Biochemist: The target is the flagellar secretion chaperone FliS from Rhodospirillales, and the binder is a nanobody. Residues are numbered sequentially along each chain.
Target sequence: MAMDATPLRSEELLSLPPSRLVVTLYDETIGALRASIQAIHRKDIEARCNAVNSASELLATLYLCLDHEQGGEVADNLGRLYSFLIPRLQRINVYNDVETAEDAIRLLLPLRDSWHELDRQIEAGSPVSPAA
Starting nanobody: QVKLQESGGGLVQPGGSLRLSCASSVPIFVLLAMGWYRQAPGKQRELVAGIIFARRTGYADSVKGRFTISRDDAKNTVFLQMNSLTTEDTAVYYCNAARLRGGKVTQYWGQGTQVTVSS

Structure prediction before any mutation:
């Protein structure tokens, strides 16, 4: 991925279409989980803890942003997933549990890809609306 | 629906300070992004400062070091502290927020507040 080692600056994120922000949240969450794995291999406790904290905060952001009133079963399923993952990430800190981080990535990647495909379809199928 | 209400604009001398407020009808932590844009007469609207993912801040180069964005979660309010103002900062300042709803992101704008920096 072209930007996998360097997250976008906040100014750059503010310039993207807002639909891209959800994909960015997923990418940063997955990136933080990958960073926790690398930190475990390096025996870097501070980096591991920072990465797990970042992943947890990003997942909490996704959870809090869910609109259950209008999202139906999909929003409920995502809420169950996020509420399952958030407390489970502590196993990474307590046990240096690479498998928990890898499992979380496996669950999040297909969702990230689904959001990315939806964002791509919106750009391709719906010309940019007049400025509001 | 998110409603945004700006306040704190006015007339100030060069070198002075102002603090803008944007009250949100929803808690700040449910918003993907929230921030300030400005538009001077005859110019395009431009980013001034923003908070992304409830914690990361960004600033336009022209205001770095002079302006500070902050939040008060108990009041659902975001602030823009503007110090060392110059006449080039004269503009209408708009609050903006982005929220995820039903699988898409929607933007909301306030009505704007005038800031005038003049001797």
Nothing discussed here has been made or tested in a laboratory; structures and binding effects alike are computed predictions. The first variant is V30T/L100I, with one mutation in CDR1 and one in CDR3. How does it fare?

Structural biologist: Predicted binding is greatly improved, and both mutations enter the working design. The starting nanobody has no reliable modelled placement on FliS, so there are no old contacts to compare. In the variant, I100 sits against target V22, C65 and W115, and its backbone hydrogen-bonds with the backbones of C65 and D67. T30 makes only light contact with L64 and C65. An oily side chain plausibly suits the pocket at 100, but L100 was oily too, and the pair was tried together, so neither mutation can claim the gain.

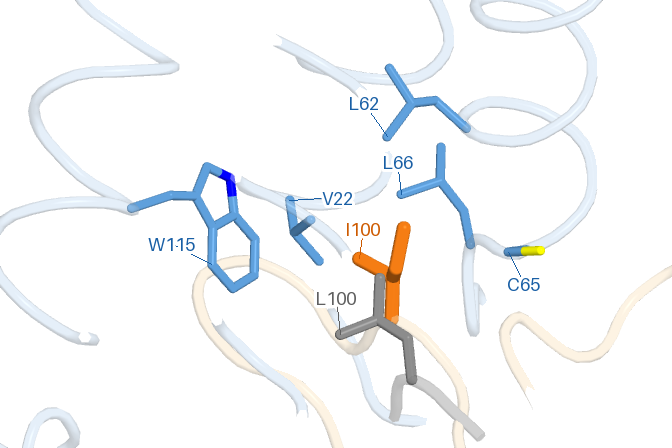
Close-up of L100I, with the old side chain in gray, the new one in orange and target residues V22, L62, C65, L66 and W115 in blue. These views use one predicted model apiece and draw its polar contacts as dashes; only those that persist from model to model count as bonds in the text.

Biochemist: Next is G50Y, in CDR2. It replaces the smallest residue with a large aromatic one. What happens?

Structural biologist: The variant ranks far worse, so G50 stays. In the working design, G50 lies lightly against target L14, in a helix. With Y50, the model no longer gives a dependable placement, so there are no new contacts to read. A likely reason is size: a bulky ring may not fit where glycine sits so close to the target.

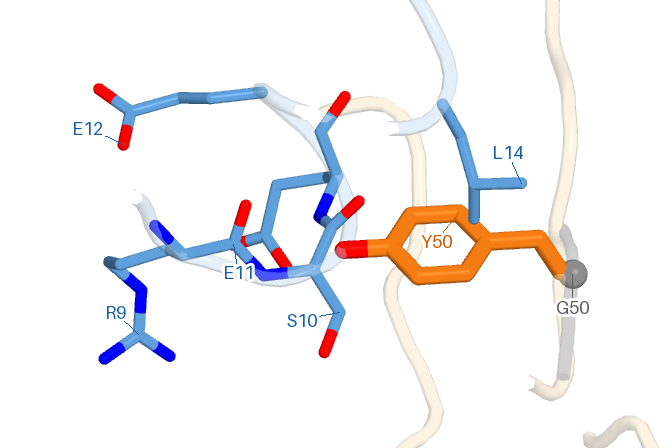
Close-up of G50Y, the variant laid onto the earlier design's pose, with target residues S10, E11, E12, L14 and R9.

Biochemist: Two positions along in CDR2 is I52H, an oily side chain exchanged for a polar, aromatic one. Does the interface accept it?

Structural biologist: It is strongly disfavored by the calculation, and I52 is kept. I52 rests against S10, L14 and L21 of the target, a largely greasy patch. The histidine variant has no trustworthy modelled pose, so its own contacts are unknown. The probable problem is polarity, since histidine is a poor substitute for isoleucine beside two leucines.

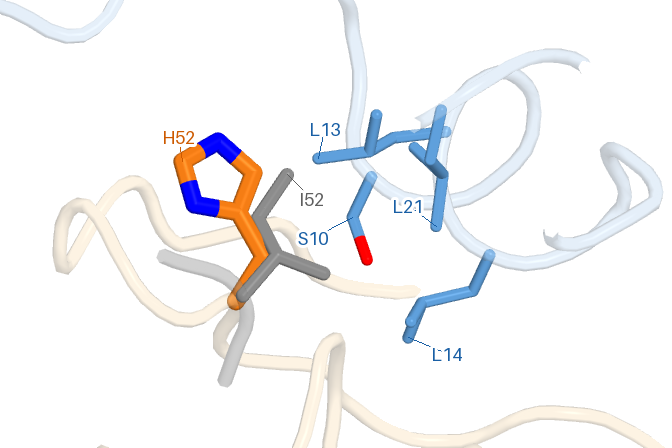
Close-up of I52H, with target residues S10, L13, L14 and L21.

Biochemist: Now R101Q in CDR3, which removes a positive charge but keeps a fairly long polar side chain. Where does it rank?

Structural biologist: It ranks better, and Q101 joins the working design. R101 lies along target D67, in a loop, and Q70, at the start of a helix. Q101 stays near both and also reaches G71, though its contacts are lighter. The contacts alone therefore don't explain the gain. What they do suggest is that a positive charge isn't essential here, even with an aspartate nearby.

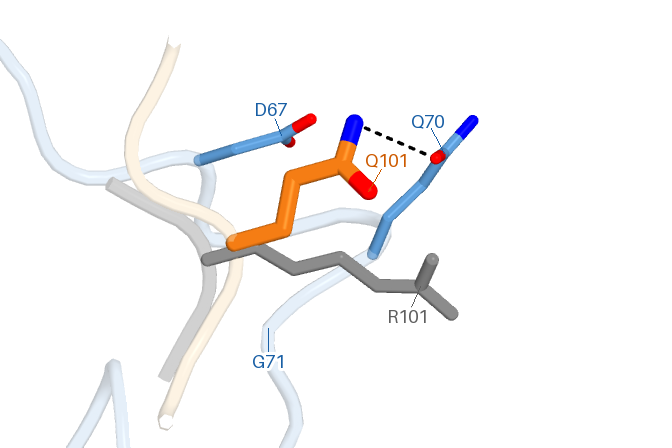
Close-up of R101Q, with target residues D67, Q70 and G71.

Biochemist: Staying at that position, what about Q101S, which is still polar but much shorter?

Structural biologist: Predicted binding is essentially unchanged, so the working design keeps Q101. The serine rests against Q70 and loses the light contacts with D67 and G71. Nearby, the backbone of I100 gains a hydrogen bond with the backbone of C65. That gain may offset the lost contacts, which would fit a position that tolerates more than one small or medium polar side chain.

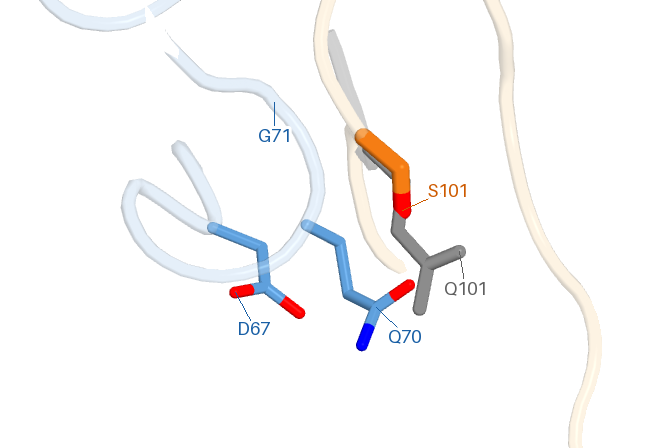
Close-up of Q101S, with target residues D67, Q70 and G71.

Biochemist: The next variant pairs T30M in CDR1 with F53L in CDR2. Both new side chains are oily. What is the verdict?

Structural biologist: The pair ranks far worse, and neither mutation is kept. M30 touches L64 and C65 as lightly as T30 did. The clearer change is at 53: F53 lies against target L21, T24 and L25, whereas L53 keeps only L25. Elsewhere, Y37 loses its hydrogen bond to the backbone of L14, L47 loses E11, and I52 loses S10. Leucine's smaller, non-aromatic side chain may fill the site less well, but the pairing leaves the blame unassigned.

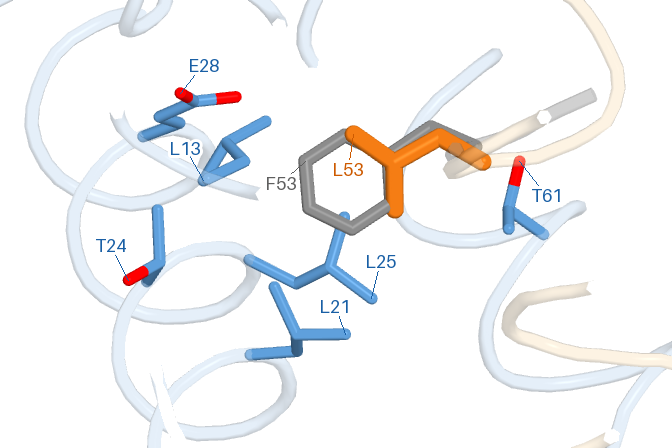
Close-up of F53L, with target residues L13, L21, T24, L25, E28 and T61.

Biochemist: T106A is a single mutation in CDR3 that trims a small polar residue to a smaller, nonpolar one. Does it matter?

Structural biologist: It does: predicted binding is improved, and A106 is carried forward. Neither T106 nor A106 has a steady contact with FliS, so any effect must be indirect. In the new model, L32 of CDR1 reaches C65, while I100 reaches L66 and gains a backbone hydrogen bond with C65. Those changes accompany the better rank, but the contacts don't show how residue 106 would cause them.

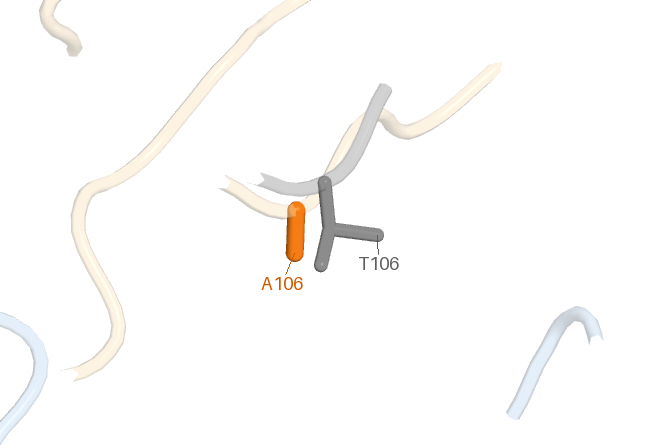
Close-up of T106A, where no target residue is close enough to be drawn.

Biochemist: Back in CDR2, I52L exchanges one oily side chain for another of the same size. Is that neutral?

Structural biologist: No, it ranks worse, and I52 stays. L52 still meets L14 and L21 and adds L13, but it gives up S10. There are losses farther away too: L32 no longer reaches C65, Y37 drops its hydrogen bond to the backbone of L14, and R55 loses its salt bridge with target E57. The gains, F53 against T61 and a hydrogen bond from the backbone of T57 to S10, don't make up for this in the ranking. Side-chain shape probably matters here as well as oiliness.

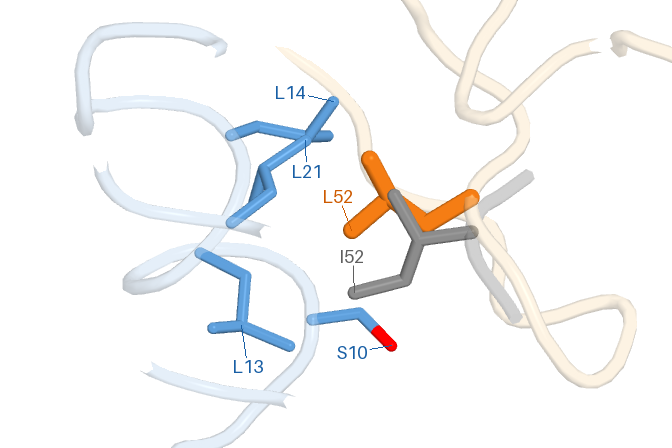
Close-up of I52L, with target residues S10, L13, L14 and L21.

Biochemist: Another pair: T30V in CDR1 and G103F in CDR3. The second takes a residue with no side chain to a large aromatic one. How does the pair rank?

Structural biologist: It ranks better, and both mutations join the working design. V30 keeps the same light contact with L64 and C65. At 103, glycine only grazes target V74, W115 and L118, while F103 lies firmly against all three and adds L111 and S114. R99 also gains a hydrogen bond to the backbone of L66. The new aromatic surface among mostly oily helix residues is a plausible source of the gain, though the pair was not separated. V30 is also the residue the starting nanobody had.

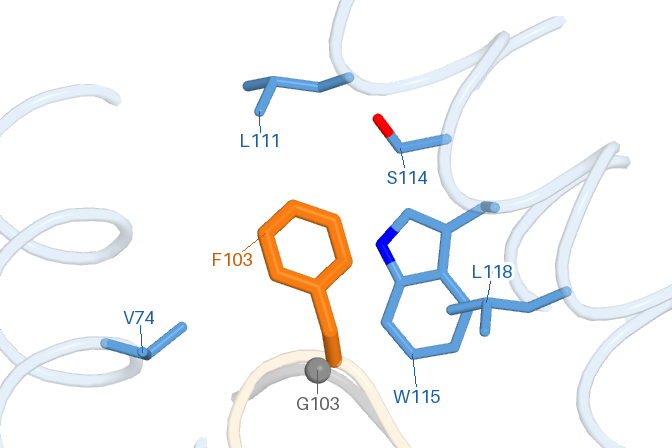
Close-up of G103F, with target residues V74, L111, S114, W115 and L118.

Biochemist: G50Y returns, this time with R55Y, also in CDR2. What does the calculation say about the two together?

Structural biologist: The variant ranks far worse, and both original residues stay. Y50 now has a modelled contact with L14, but Y55 touches nothing steadily, whereas R55 forms a salt bridge with E57. Y37 also loses its hydrogen bond to the backbone of L14, and L47 and I52 lose E11 and S10. Losing a charge pair is one likely cost, since tyrosine can't replace arginine's positive charge. G50Y did badly alone as well, so R55Y can't be judged separately.

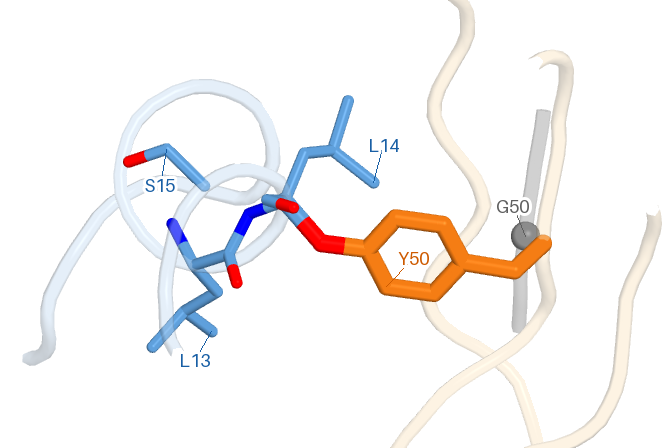
Close-up of G50Y, with target residues L13, L14 and S15.

Biochemist: V105D/Y108R puts two charged side chains into CDR3, one negative and one positive. Does FliS accommodate them?

Structural biologist: The pair is strongly disfavored, and neither is kept. V105 sits against target P18 and W115. D105 keeps P18, meets S19 and hydrogen-bonds to its backbone, but loses W115. Y108 touches D67 lightly, and R108 has no steady contact. New contacts from F53 to L13 and from A98 to P18 don't rescue the rank. A charged aspartate is probably a poor trade for valine beside proline and tryptophan, though Y108R may contribute.

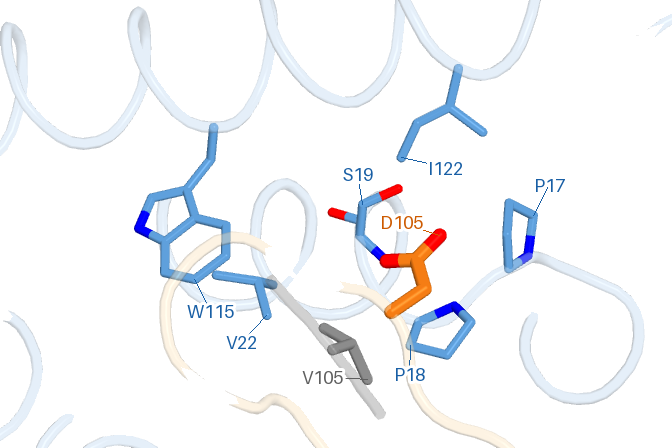
Close-up of V105D, with target residues P17, P18, S19, V22, W115 and I122.

Biochemist: What of G58R in CDR2 with A98D in CDR3? Both replace small residues with charged ones.

Structural biologist: This variant also ranks far worse, leaving G58 and A98 in place. Locally, contact increases: R58 lies on S10 and L14, where G58 only brushed S10 and E11, and D98 sits more firmly on P18. Yet Y37 loses its hydrogen bond to the backbone of L14, L47 loses E11, and I52 loses S10. Bulk at one or both sites may disturb the neighboring fit, but the pair doesn't reveal which.

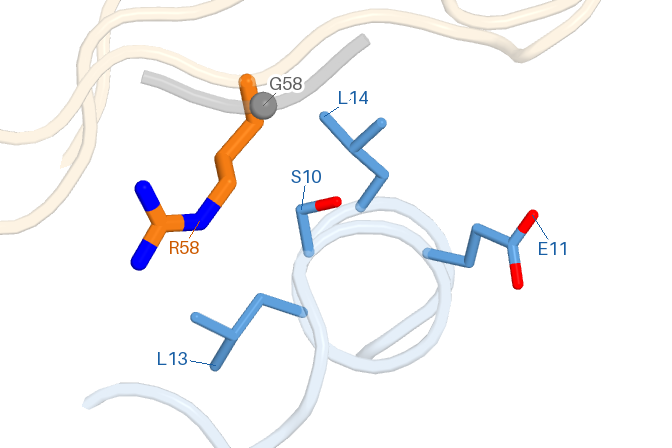
Close-up of G58R, with target residues S10, E11, L13 and L14.

Biochemist: The next pair is F53Y/A54N, in CDR2. Tyrosine keeps the ring and adds a hydroxyl. Does that help beside E28?

Structural biologist: The variant ranks worse, so F53 and A54 remain. Y53 does hydrogen-bond to target E28, and it meets L25 and T61, but it gives up L21 and T24. Residue 54 has no steady contact before or after. Y37, L47 and I52 again lose L14, E11 and S10 respectively. The added polarity may suit E28 but not the oily surroundings; A54N clouds that reading.

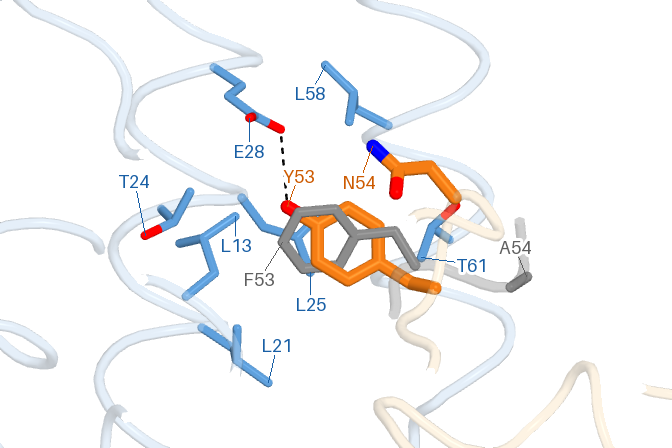
Close-up of F53Y and A54N, with target residues L13, L21, T24, L25, E28, L58 and T61.

Biochemist: Then F53Y by itself is the useful comparison. What does it show?

Structural biologist: It still ranks worse, so F53 is retained. Y53 hydrogen-bonds to E28 and touches L25, L58 and T61, yet L21 and T24 are lost, along with the same contacts from Y37, L47 and I52. R56 gains L13. So the hydroxyl finds a partner without improving predicted binding, and A54N isn't needed to produce a decline. The likely cost is placing a polar group in a mainly oily site.

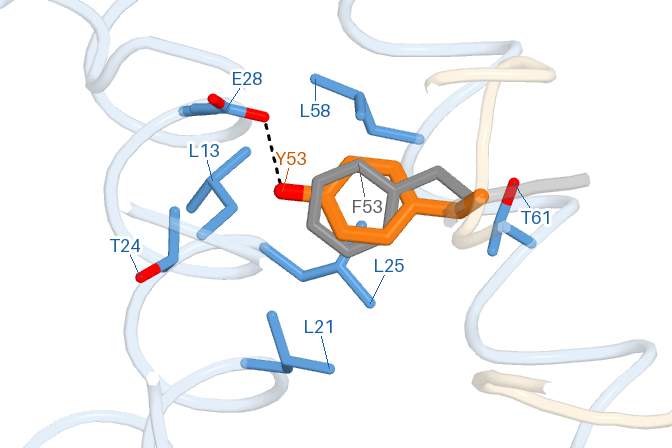
Close-up of F53Y alone, with target residues L13, L21, T24, L25, E28, L58 and T61.

Biochemist: R56F, also in CDR2, swaps a positive charge for an oily ring. Is that favored?

Structural biologist: It is disfavored, and R56 stays. R56 forms a salt bridge with E28, on a target helix; F56 only skims S10. F53 gains L13, K64 gains E11, and the T57 backbone hydrogen-bonds to S10, but Y37, L47 and I52 lose the contacts they lost in the previous variant. The simplest inference is that phenylalanine can't replace the charge pairing with E28.

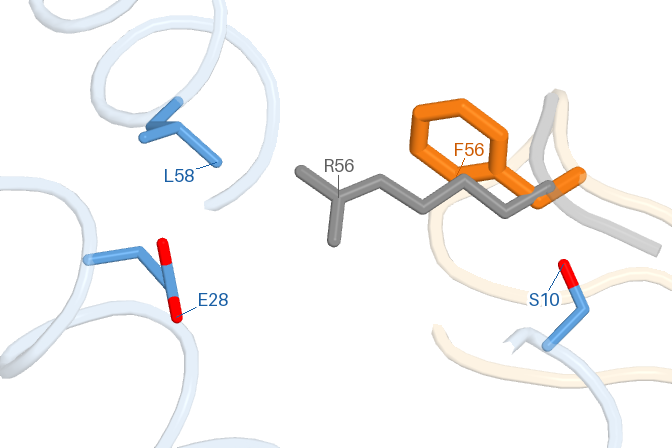
Close-up of R56F, with target residues S10, E28 and L58.

Biochemist: R56N/Q101Y keeps 56 polar but uncharged and puts an aromatic ring at 101. Where does that land?

Structural biologist: It ranks far worse, and the working design is unchanged. N56 loses the salt bridge with E28 and only grazes S10. Y101 keeps Q70 but loses D67. Nearby, R99 loses its hydrogen bond to the backbone of L66, and I100 loses contact with L66. K64 is no longer close to the like-charged R9, but that relief isn't enough. Loss of charge at 56 is a probable contributor; the share due to Q101Y is unknown.

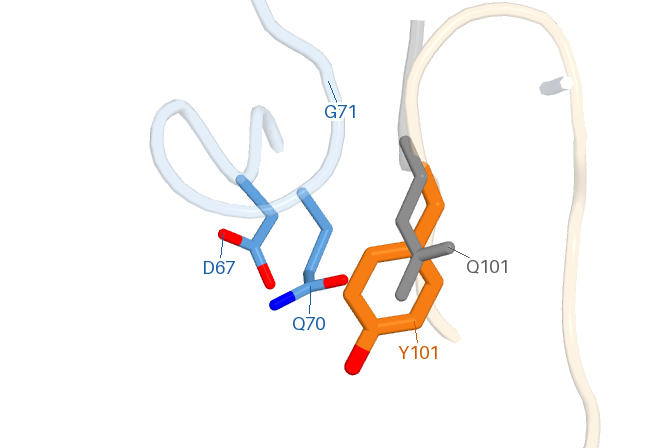
Close-up of Q101Y, with target residues D67, Q70 and G71.

Biochemist: Consider R99H/I100R, neighbors in CDR3. Position 99 loses its long, charged side chain, and position 100 gains one. What is the result?

Structural biologist: Predicted binding is greatly reduced, and neither mutation is adopted. R99 forms a salt bridge with D67 and a hydrogen bond to the backbone of L66; H99 has no steady contact. I100 touches V22, C65, L66 and W115 and shares backbone hydrogen bonds with C65 and D67. R100 keeps only C65 and W115. F103 also loses L111 and S114. New hydrogen bonds from R56 and T57 don't compensate. A charged side chain is probably unsuited to the oily pocket at 100, but the two effects can't be separated.

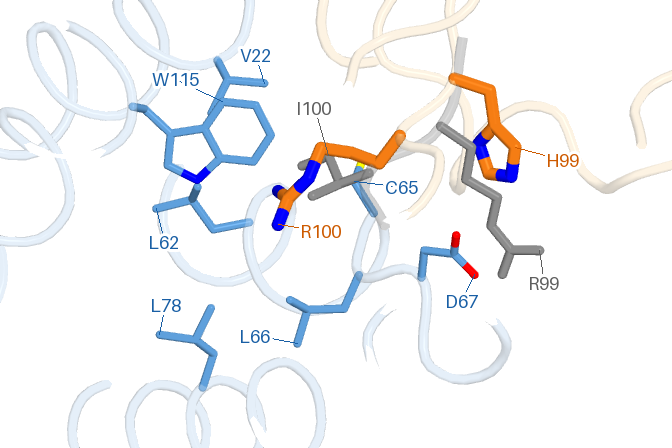
Close-up of I100R and R99H, with target residues V22, L62, C65, L66, D67, L78 and W115.

Biochemist: Which design is best overall, then?

Structural biologist: The best is the working design that took in T30V/G103F. It ranks far better than the starting nanobody and has a confident predicted interface. Because position 30 is valine again, it differs from the start by four mutations: L100I, R101Q, G103F and T106A.
Best design: QVKLQESGGGLVQPGGSLRLSCASSVPIFVLLAMGWYRQAPGKQRELVAGIIFARRTGYADSVKGRFTISRDDAKNTVFLQMNSLTTEDTAVYYCNAARIQGFKVAQYWGQGTQVTVSS

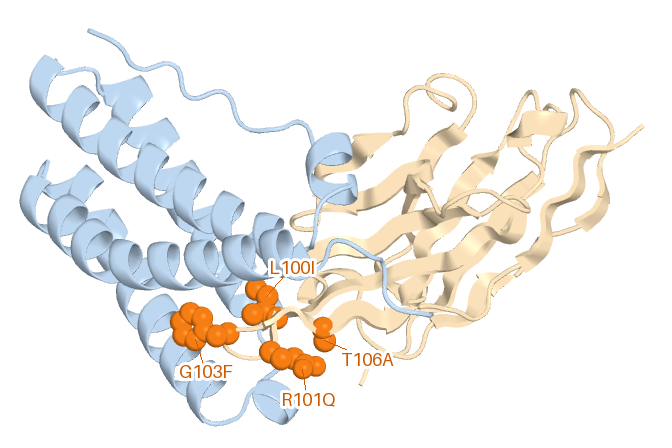
The whole complex, with FliS in pale blue, the nanobody in pale orange and the side chains that differ from the start as orange spheres.

Biochemist: What does this target want from a binder?

Structural biologist: The predictions favor an oily core with charges at its edges. In CDR2, keep isoleucine at 52, against L14 and L21: both histidine and leucine rank worse. Keep phenylalanine at 53, where tyrosine ranks worse even alone; leucine was tried only alongside T30M. Glycine is favored at 50, since tyrosine fails alone and in a pair.

In CDR3, the models favor an oily residue at 100, facing V22, C65, L66 and W115, and an aromatic one at 103, along V74, L111, W115 and L118. Both lessons rest on paired mutations. So does the case for valine at 105 and for small residues at 58 and 98.

For charge, arginine at 56 suits E28, and losing it hurts in the single variant R56F. R55 with E57 and R99 with D67 look similarly useful, but were changed only in pairs. Position 101 is more forgiving: glutamine ranks better than arginine and level with serine, while tyrosine is untested alone. Alanine at 106 is favored without any direct contact to explain it.

The main things to avoid are polar or charged groups in the oily sites, bulk at G50, and the loss of arginines that face target acids. A new contact is not enough by itself: Y53 gains a hydrogen bond to E28 and still ranks worse.